# Side-chain changes in an antibody Fv modelled against a HicB family antitoxin

Target sequence: MGQIYTALIRKSKLEYVAVCLELNITARGTDIADIETNLKNAIEVYLEDVKEHPETIVSPISTEELIEFLV

Starting Fv sequence: VH: EVQLVESGGGLVQPGGSLRLSCAASGYPFSVNVLNWVRQAPGKGLEWMGWIEAYNSKTIYADSVKGRFTFSLDTSKSTAYLQMNSLRAEDTAVYYCAREEIVYRFLYWGQGTLVTVSS VL: DIQMTQSPSSLSASVGDRVTITCKASQNIDSYLAWYQQKPGKAPKALIYSASRLVSGVPYRFSGSGSGTDFTLTISSLQPEDFATYYCQQQGSYPPTFGQGTKVEIK

Here is the predicted structure of the unmutated complex.
Amino acid sequence: MGQIYTALIRKSKLEYVAVCLELNITARGTDIADIETNLKNAIEVYLEDVKEHPETIVSPISTEELIEFLV
Amino acid sequence: EVQLVESGGGLVQPGGSLRLSCAASGYPFSVNVLNWVRQAPGKGLEWMGWIEAYNSKTIYADSVKGRFTFSLDTSKSTAYLQMNSLRAEDTAVYYCAREEIVYRFLYWGQGTLVTVSS
Amino acid sequence: DIQMTQSPSSLSASVGDRVTITCKASQNIDSYLAWYQQKPGKAPKALIYSASRLVSGVPYRFSGSGSGTDFTLTISSLQPEDFATYYCQQQGSYPPTFGQGTKVEIK
Repeated sequence: MGQIYTALIRKSKLEYVAVCLELNITARGTDIADIETNLKNAIEVYLEDVKEHPETIVSPISTEELIEFLV
Repeated sequence: EVQLVESGGGLVQPGGSLRLSCAASGYPFSVNVLNWVRQAPGKGLEWMGWIEAYNSKTIYADSVKGRFTFSLDTSKSTAYLQMNSLRAEDTAVYYCAREEIVYRFLYWGQGTLVTVSS
Repeated sequence: DIQMTQSPSSLSASVGDRVTITCKASQNIDSYLAWYQQKPGKAPKALIYSASRLVSGVPYRFSGSGSGTDFTLTISSLQPEDFATYYCQQQGSYPPTFGQGTKVEIK
């Protein structure tokens, strides 16, 4: 068991979209189960990538970015 | 600083093939979505599709489906557009664009020109 | 596919003029519309998303309005750097299609 991450999921007109609030990582999916899997995979890829490239660590989502995600 | 640089454009005959590159820097390439957009000379913009880096999932516009393939090399932070069976109507400047937040394309490369002459 | 039709195709204006460009969708796209500015030899630059939301750093003289099928980009007081071609783009349906563009030229 590792870190607990917080996701916001919404449906856009084209698809489901999600953001991980702590890592500012987004994903897309066709339904709730698909997007949960996709976001988990994106987080895993990011955590492996940051081990090799620590200079690319990102901040948690900003208020401005969160507003942009929700609209 | 986020940068995208397209390369590989040139003159090619109808029926030919060409591979374009989009070299990315300044962001975590492995978890971002990259879009391809083209613009015929004197014409408007045409969305061609996207590739989602972490899972290599793609969506293609019908105009290029079956002829064009998106791919990635995450170790080089580079995306590729393989174009096959080129036609005169594929003549365009080809852009890659990074999706900053879902459905927002804030970062674009300078474009690379592909000319397909018959 | 959703067709996006811009009006006018081109216009001539002077510095200080108020410029209005319209974009019409062939089907309802709610507010899933973006506006881009493109100068010759350059990539497009995003101005507006979600019909009326200004991209950070874009001057406040730019504004967008509309929903459903009818949308407007307004430049309240045209500046020399605003002479460019403007495109709308819908993101309400795949493929996300662009309008044909509106060229704003110096008078």

The target is a type II toxin-antitoxin system HicB family antitoxin from unclassified Syntrophobacterales. Its site includes the S12–E15 loop, strand residues such as V17, T26 and R28, a helical face from N38 to D49, and the C-terminal stretch from E65 to V71.

Binder residues are marked HC (heavy chain) or LC (light chain), and unmarked residues belong to the target. Numbering is sequential along each chain. All structures and outcomes here are computed predictions, not measurements. Each variant is built on the template, the best design so far.

## 1. LC G92→V

LC G92→V is expected to leave binding about unchanged. The glycine only grazes target K13 and L14, while valine rests against K13 without evident benefit. The template keeps glycine.

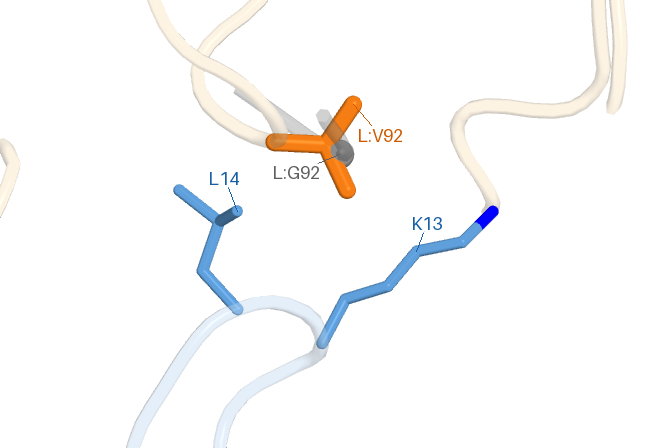
LC G92→V beside target K13 and L14, with the old side chain gray, the new one orange and target residues blue. In every panel, a dashed line is a polar contact in that particular model; the discussion ignores those that don't recur across predictions.

## 2. HC E52→D, HC V102→T, LC Y49→F, LC S56→D

This variant shows poorer predicted binding and is set aside. In the template, HC V102 lies against target V17 and T26, and LC Y49 against E68, while the other two positions make little contact. The variant cannot be placed reliably. A polar threonine beside V17 may be costly, but no change is tested alone.

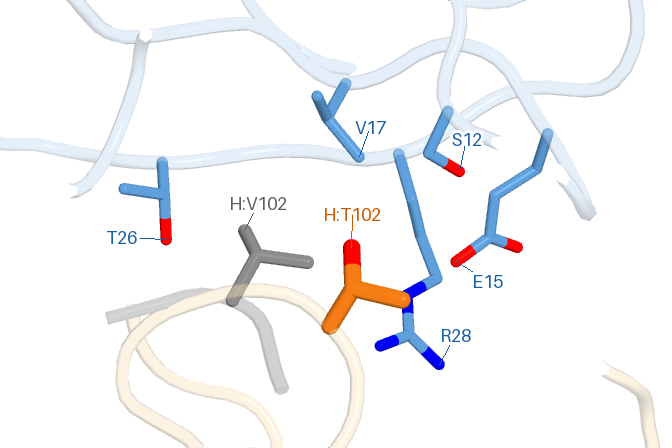
HC V102→T with target S12, E15, V17, T26 and R28.

## 3. HC S30→N, HC V31→N, HC Y103→Q, LC L33→V

Under these changes, modelled binding is worse, and the template stands. HC V31 originally meets target V45 and Y46, and HC Y103 hydrogen-bonds to S12 and E15. No dependable complex emerges, so the cost of exchanging their nonpolar and aromatic surfaces for amides can only be inferred.

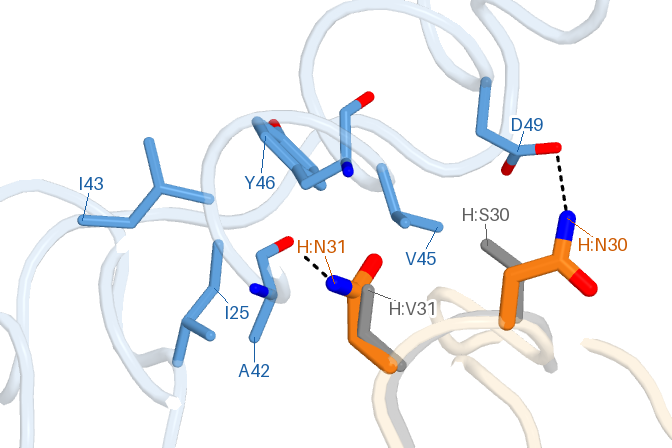
HC V31→N and HC S30→N near target I25, A42, V45, Y46 and D49.

## 4. LC G92→L

LC G92→L seems unfavorable to predicted binding and is not kept. The variant's position on the target is uncertain. Since valine is tolerated, the space beside target K13 and L14 may accept a compact branch but not the longer leucine.

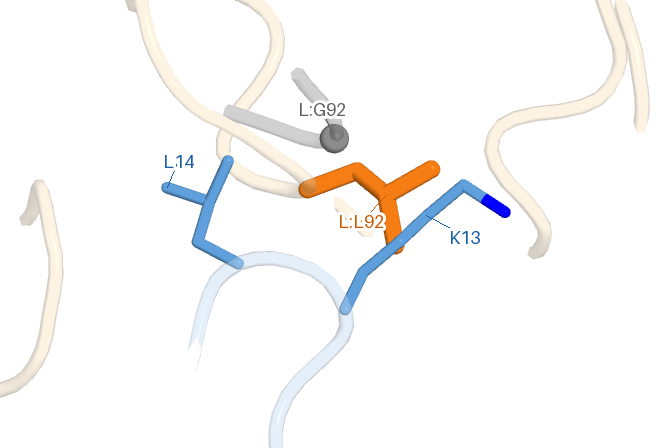
LC G92→L, overlaid on the template's pose, beside target K13 and L14.

## 5. LC P96→W

For LC P96→W, the computed effect on binding is strongly favorable. Proline makes no steady contact, whereas tryptophan reaches target L14, plausibly covering this hydrophobic loop residue with its broad ring.

Contacts also shift elsewhere. HC S30 gains a hydrogen bond to D49, and HC V31 trades V45 for I25. HC P28 leaves V58, and LC D30 loses its salt bridge to K13. This variant becomes the template.

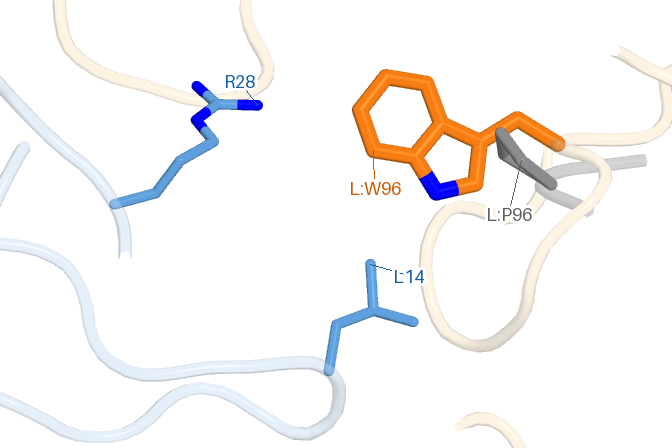
LC P96→W with target L14 and R28.

## 6. HC E100→R, HC I101→L, HC V102→I, LC R53→Y

Together, these changes are predicted to strengthen binding, and all are carried forward. HC E100 sits near the similarly charged target E65, whereas arginine forms a salt bridge with it and hydrogen-bonds to N24. HC L101 keeps E65 and adds E68, but gives up F69 and a backbone hydrogen bond to T26. HC I102 retains V17 and T26 while reaching F69, and LC Y53 meets V71 as arginine did.

Turning repulsion into attraction is a plausible explanation, although its share cannot be separated from the repacking.

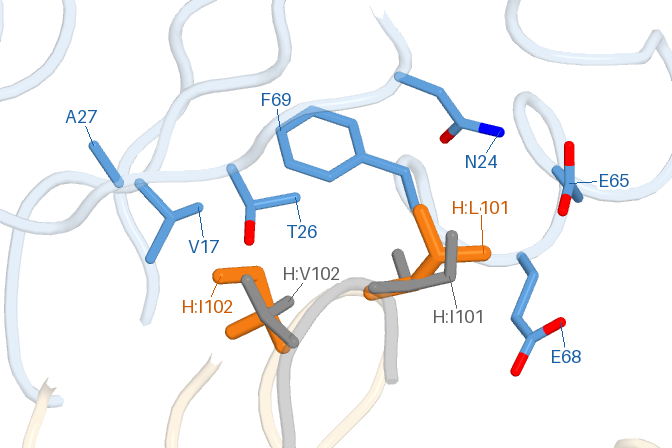
HC I101→L and HC V102→I among target V17, N24, T26, E65, E68 and F69.

## 7. HC A53→S

HC A53→S is expected to make little difference to binding. Neither residue steadily engages the target, so the added hydroxyl apparently finds no partner there. Alanine stays.

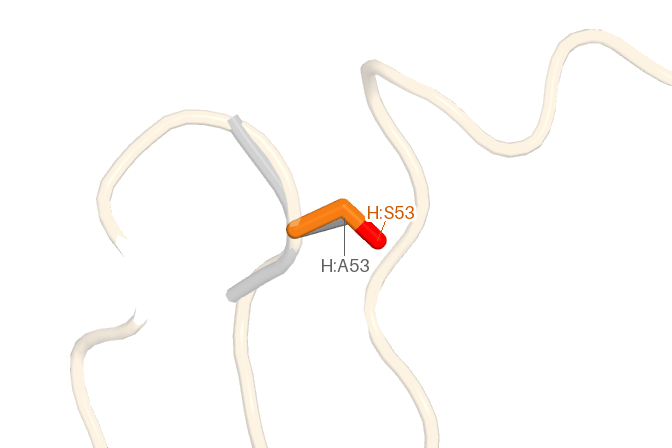
HC A53→S, with no target residue near enough to draw.

## 8. HC L106→A

The HC L106→A variant shows better predicted binding and becomes the template. Leucine only brushes target E68 and alanine makes no lasting contact, so the benefit is probably indirect.

HC Y103 gains contact with L14, and LC Y32 hydrogen-bonds to R10. HC R104 no longer sits near the positive R10, though it loses a hydrogen bond to the E68 backbone. The smaller side chain may let CDR-H3 settle differently.

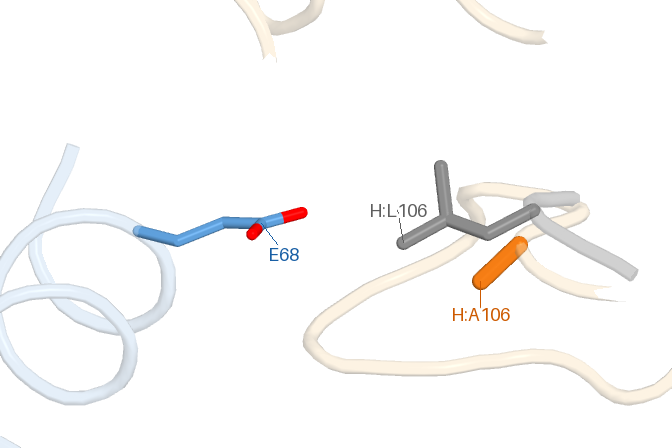
HC L106→A near target E68.

## 9. HC Y54→F

Under HC Y54→F, modelled binding is essentially unaffected. Both rings lie along target N38, N41, A42 and V45, suggesting that the hydroxyl is dispensable on this helical face. The template retains tyrosine.

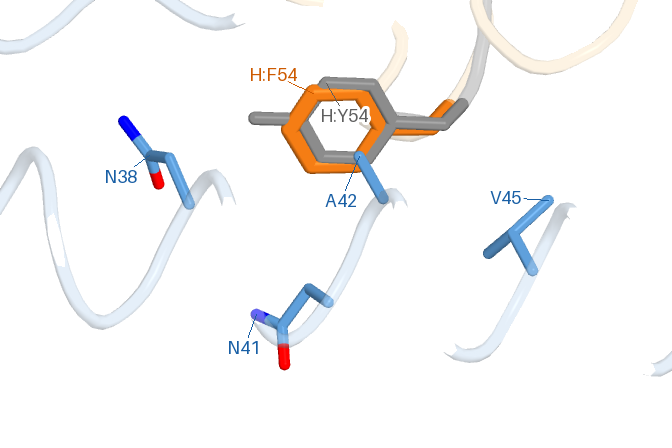
HC Y54→F with target N38, N41, A42 and V45.

## 10. LC S93→L

LC S93→L appears inconsequential for predicted binding and is not adopted. Like serine, leucine only skims target L14, so its extra hydrophobic surface seems to go unused. Elsewhere, HC I102 loses contact with T26.

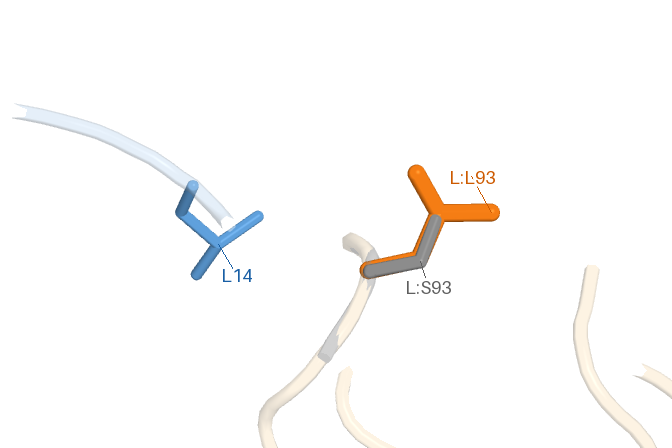
LC S93→L beside target L14.

## 11. HC V31→L, HC L101→D, HC Y103→I, LC Y32→R

The computed effect of this set on binding is strongly unfavorable, and it is discarded. With no trustworthy arrangement for the variant, any explanation rests on the template.

There, HC L101 touches target E65, E68 and F69, so aspartate would face acidic neighbors. LC Y32 hydrogen-bonds to R10, which arginine could repel. Isoleucine cannot reproduce the side-chain hydrogen bonds of HC Y103, and enlarging HC V31 might crowd the helix. Any of these could contribute.

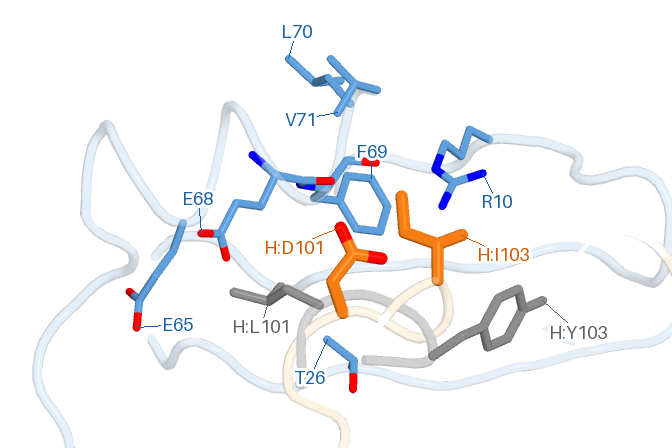
HC L101→D and HC Y103→I with target R10, T26, E65, E68, F69 and V71.

## 12. LC S93→I

LC S93→I is predicted to leave binding much the same. Isoleucine leans on target K13, where serine lightly touches L14. As with valine at LC position 92, added contact with this lysine brings no clear gain, and serine remains.

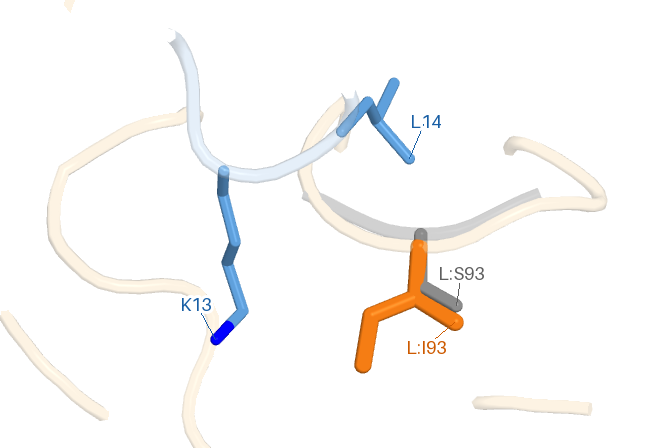
LC S93→I beside target K13 and L14.

## 13. HC V31→T, HC Y54→V, HC Y103→L, LC S50→G

These changes are expected to weaken binding greatly, and none is kept. Coverage of the helix shrinks, as HC T31 loses target A42 and V45 while HC V54 loses N38 and V45. HC L103 touches V71 instead of bonding to S12 and E15, and LC G50 scarcely reaches V71.

Hydrogen bonds from HC R100 to N24 and from LC Y32 to R10 also disappear. New polar contacts from LC D30 and LC Y32 to K13 apparently cannot offset the combined losses.

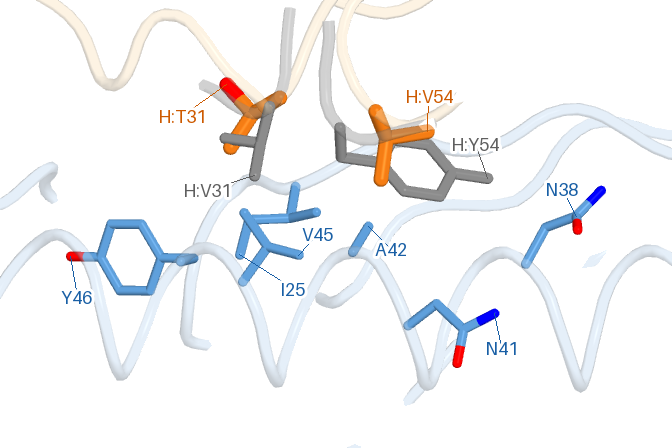
HC V31→T and HC Y54→V with target I25, N38, N41, A42, V45 and Y46.

## 14. LC Y53→K

The LC Y53→K variant shows poorer predicted binding, so tyrosine stays. Both residues contact target V71. HC I102 loses T26, but that also happens without penalty in variant 10, so the contacts do not readily explain the result. A ring may suit the nonpolar valine better than a flexible, charged chain.

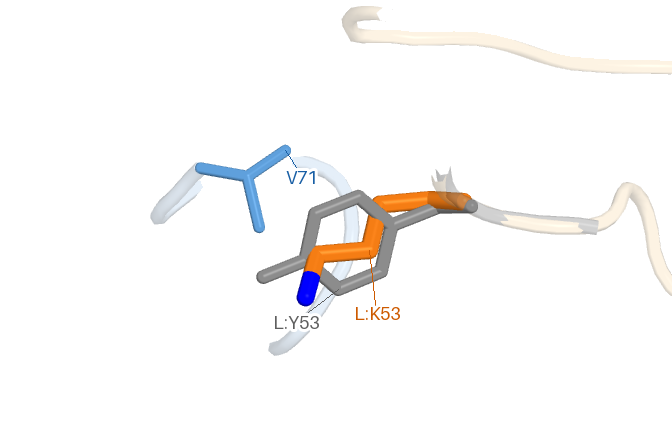
LC Y53→K beside target V71.

## 15. HC E52→Y, HC L101→F, HC Y103→P, LC G92→S

Under these changes, modelled binding is far worse, and the template is retained. HC P103 loses all of the tyrosine's contacts, with target S12, L14, E15 and R28. HC F101 exchanges E68 for T26, HC Y52 remains peripheral, and LC S92 hydrogen-bonds to K13.

Elsewhere, HC Y54 gains a hydrogen bond to N41 but leaves A42, HC R100 loses N24, and HC I102 loses T26. Proline may distort CDR-H3, although its effect is not isolated.

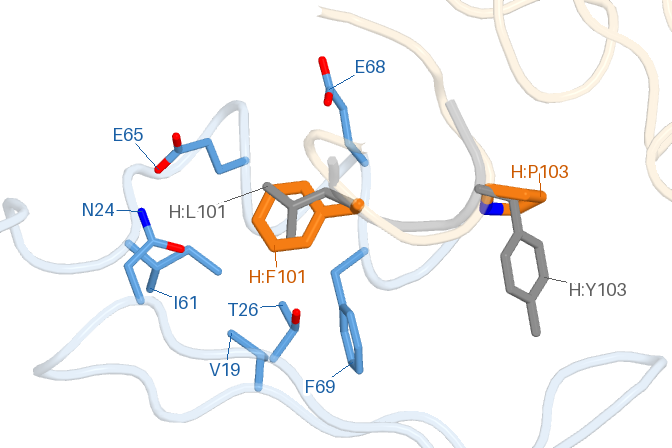
HC L101→F and HC Y103→P with target N24, T26, E65, E68 and F69.

## Final design and target preferences

Variant 8 is the best design overall, with far better predicted binding than the start. It carries HC E100→R, HC I101→L, HC V102→I, HC L106→A, LC R53→Y and LC P96→W.

Final Fv sequence: VH: EVQLVESGGGLVQPGGSLRLSCAASGYPFSVNVLNWVRQAPGKGLEWMGWIEAYNSKTIYADSVKGRFTFSLDTSKSTAYLQMNSLRAEDTAVYYCARERLIYRFAYWGQGTLVTVSS VL: DIQMTQSPSSLSASVGDRVTITCKASQNIDSYLAWYQQKPGKAPKALIYSASYLVSGVPYRFSGSGSGTDFTLTISSLQPEDFATYYCQQQGSYPWTFGQGTKVEIK

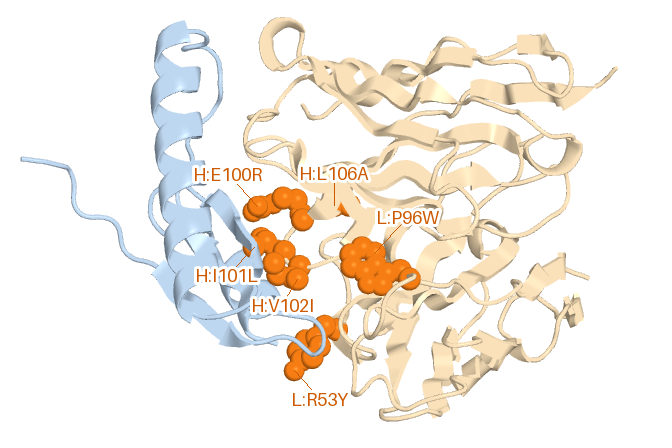
The final complex, with the target pale blue, the binder pale orange and side chains that differ from the start as orange spheres.

From single changes, the predictions favor tryptophan at LC 96 against target L14, tyrosine over lysine at LC 53 beside V71, and a small residue at HC 106. Either tyrosine or phenylalanine serves at HC 54 on the helix.

Grouped changes and modelled contacts further suggest a positive charge at HC 100 facing E65, aliphatic side chains at HC 31, HC 101 and HC 102, and tyrosine at HC 103 for S12 and E15. Salt bridges from HC E99 to R28 and from HC R104 to E68 also support the modelled interface, though neither residue is varied.

The predictions disfavor leucine at LC 92 and every combination that replaces HC Y103. More tentatively, they argue against like charges near E65, E68 or R10 and against reduced cover of the helix. Extra contact with K13 offers little.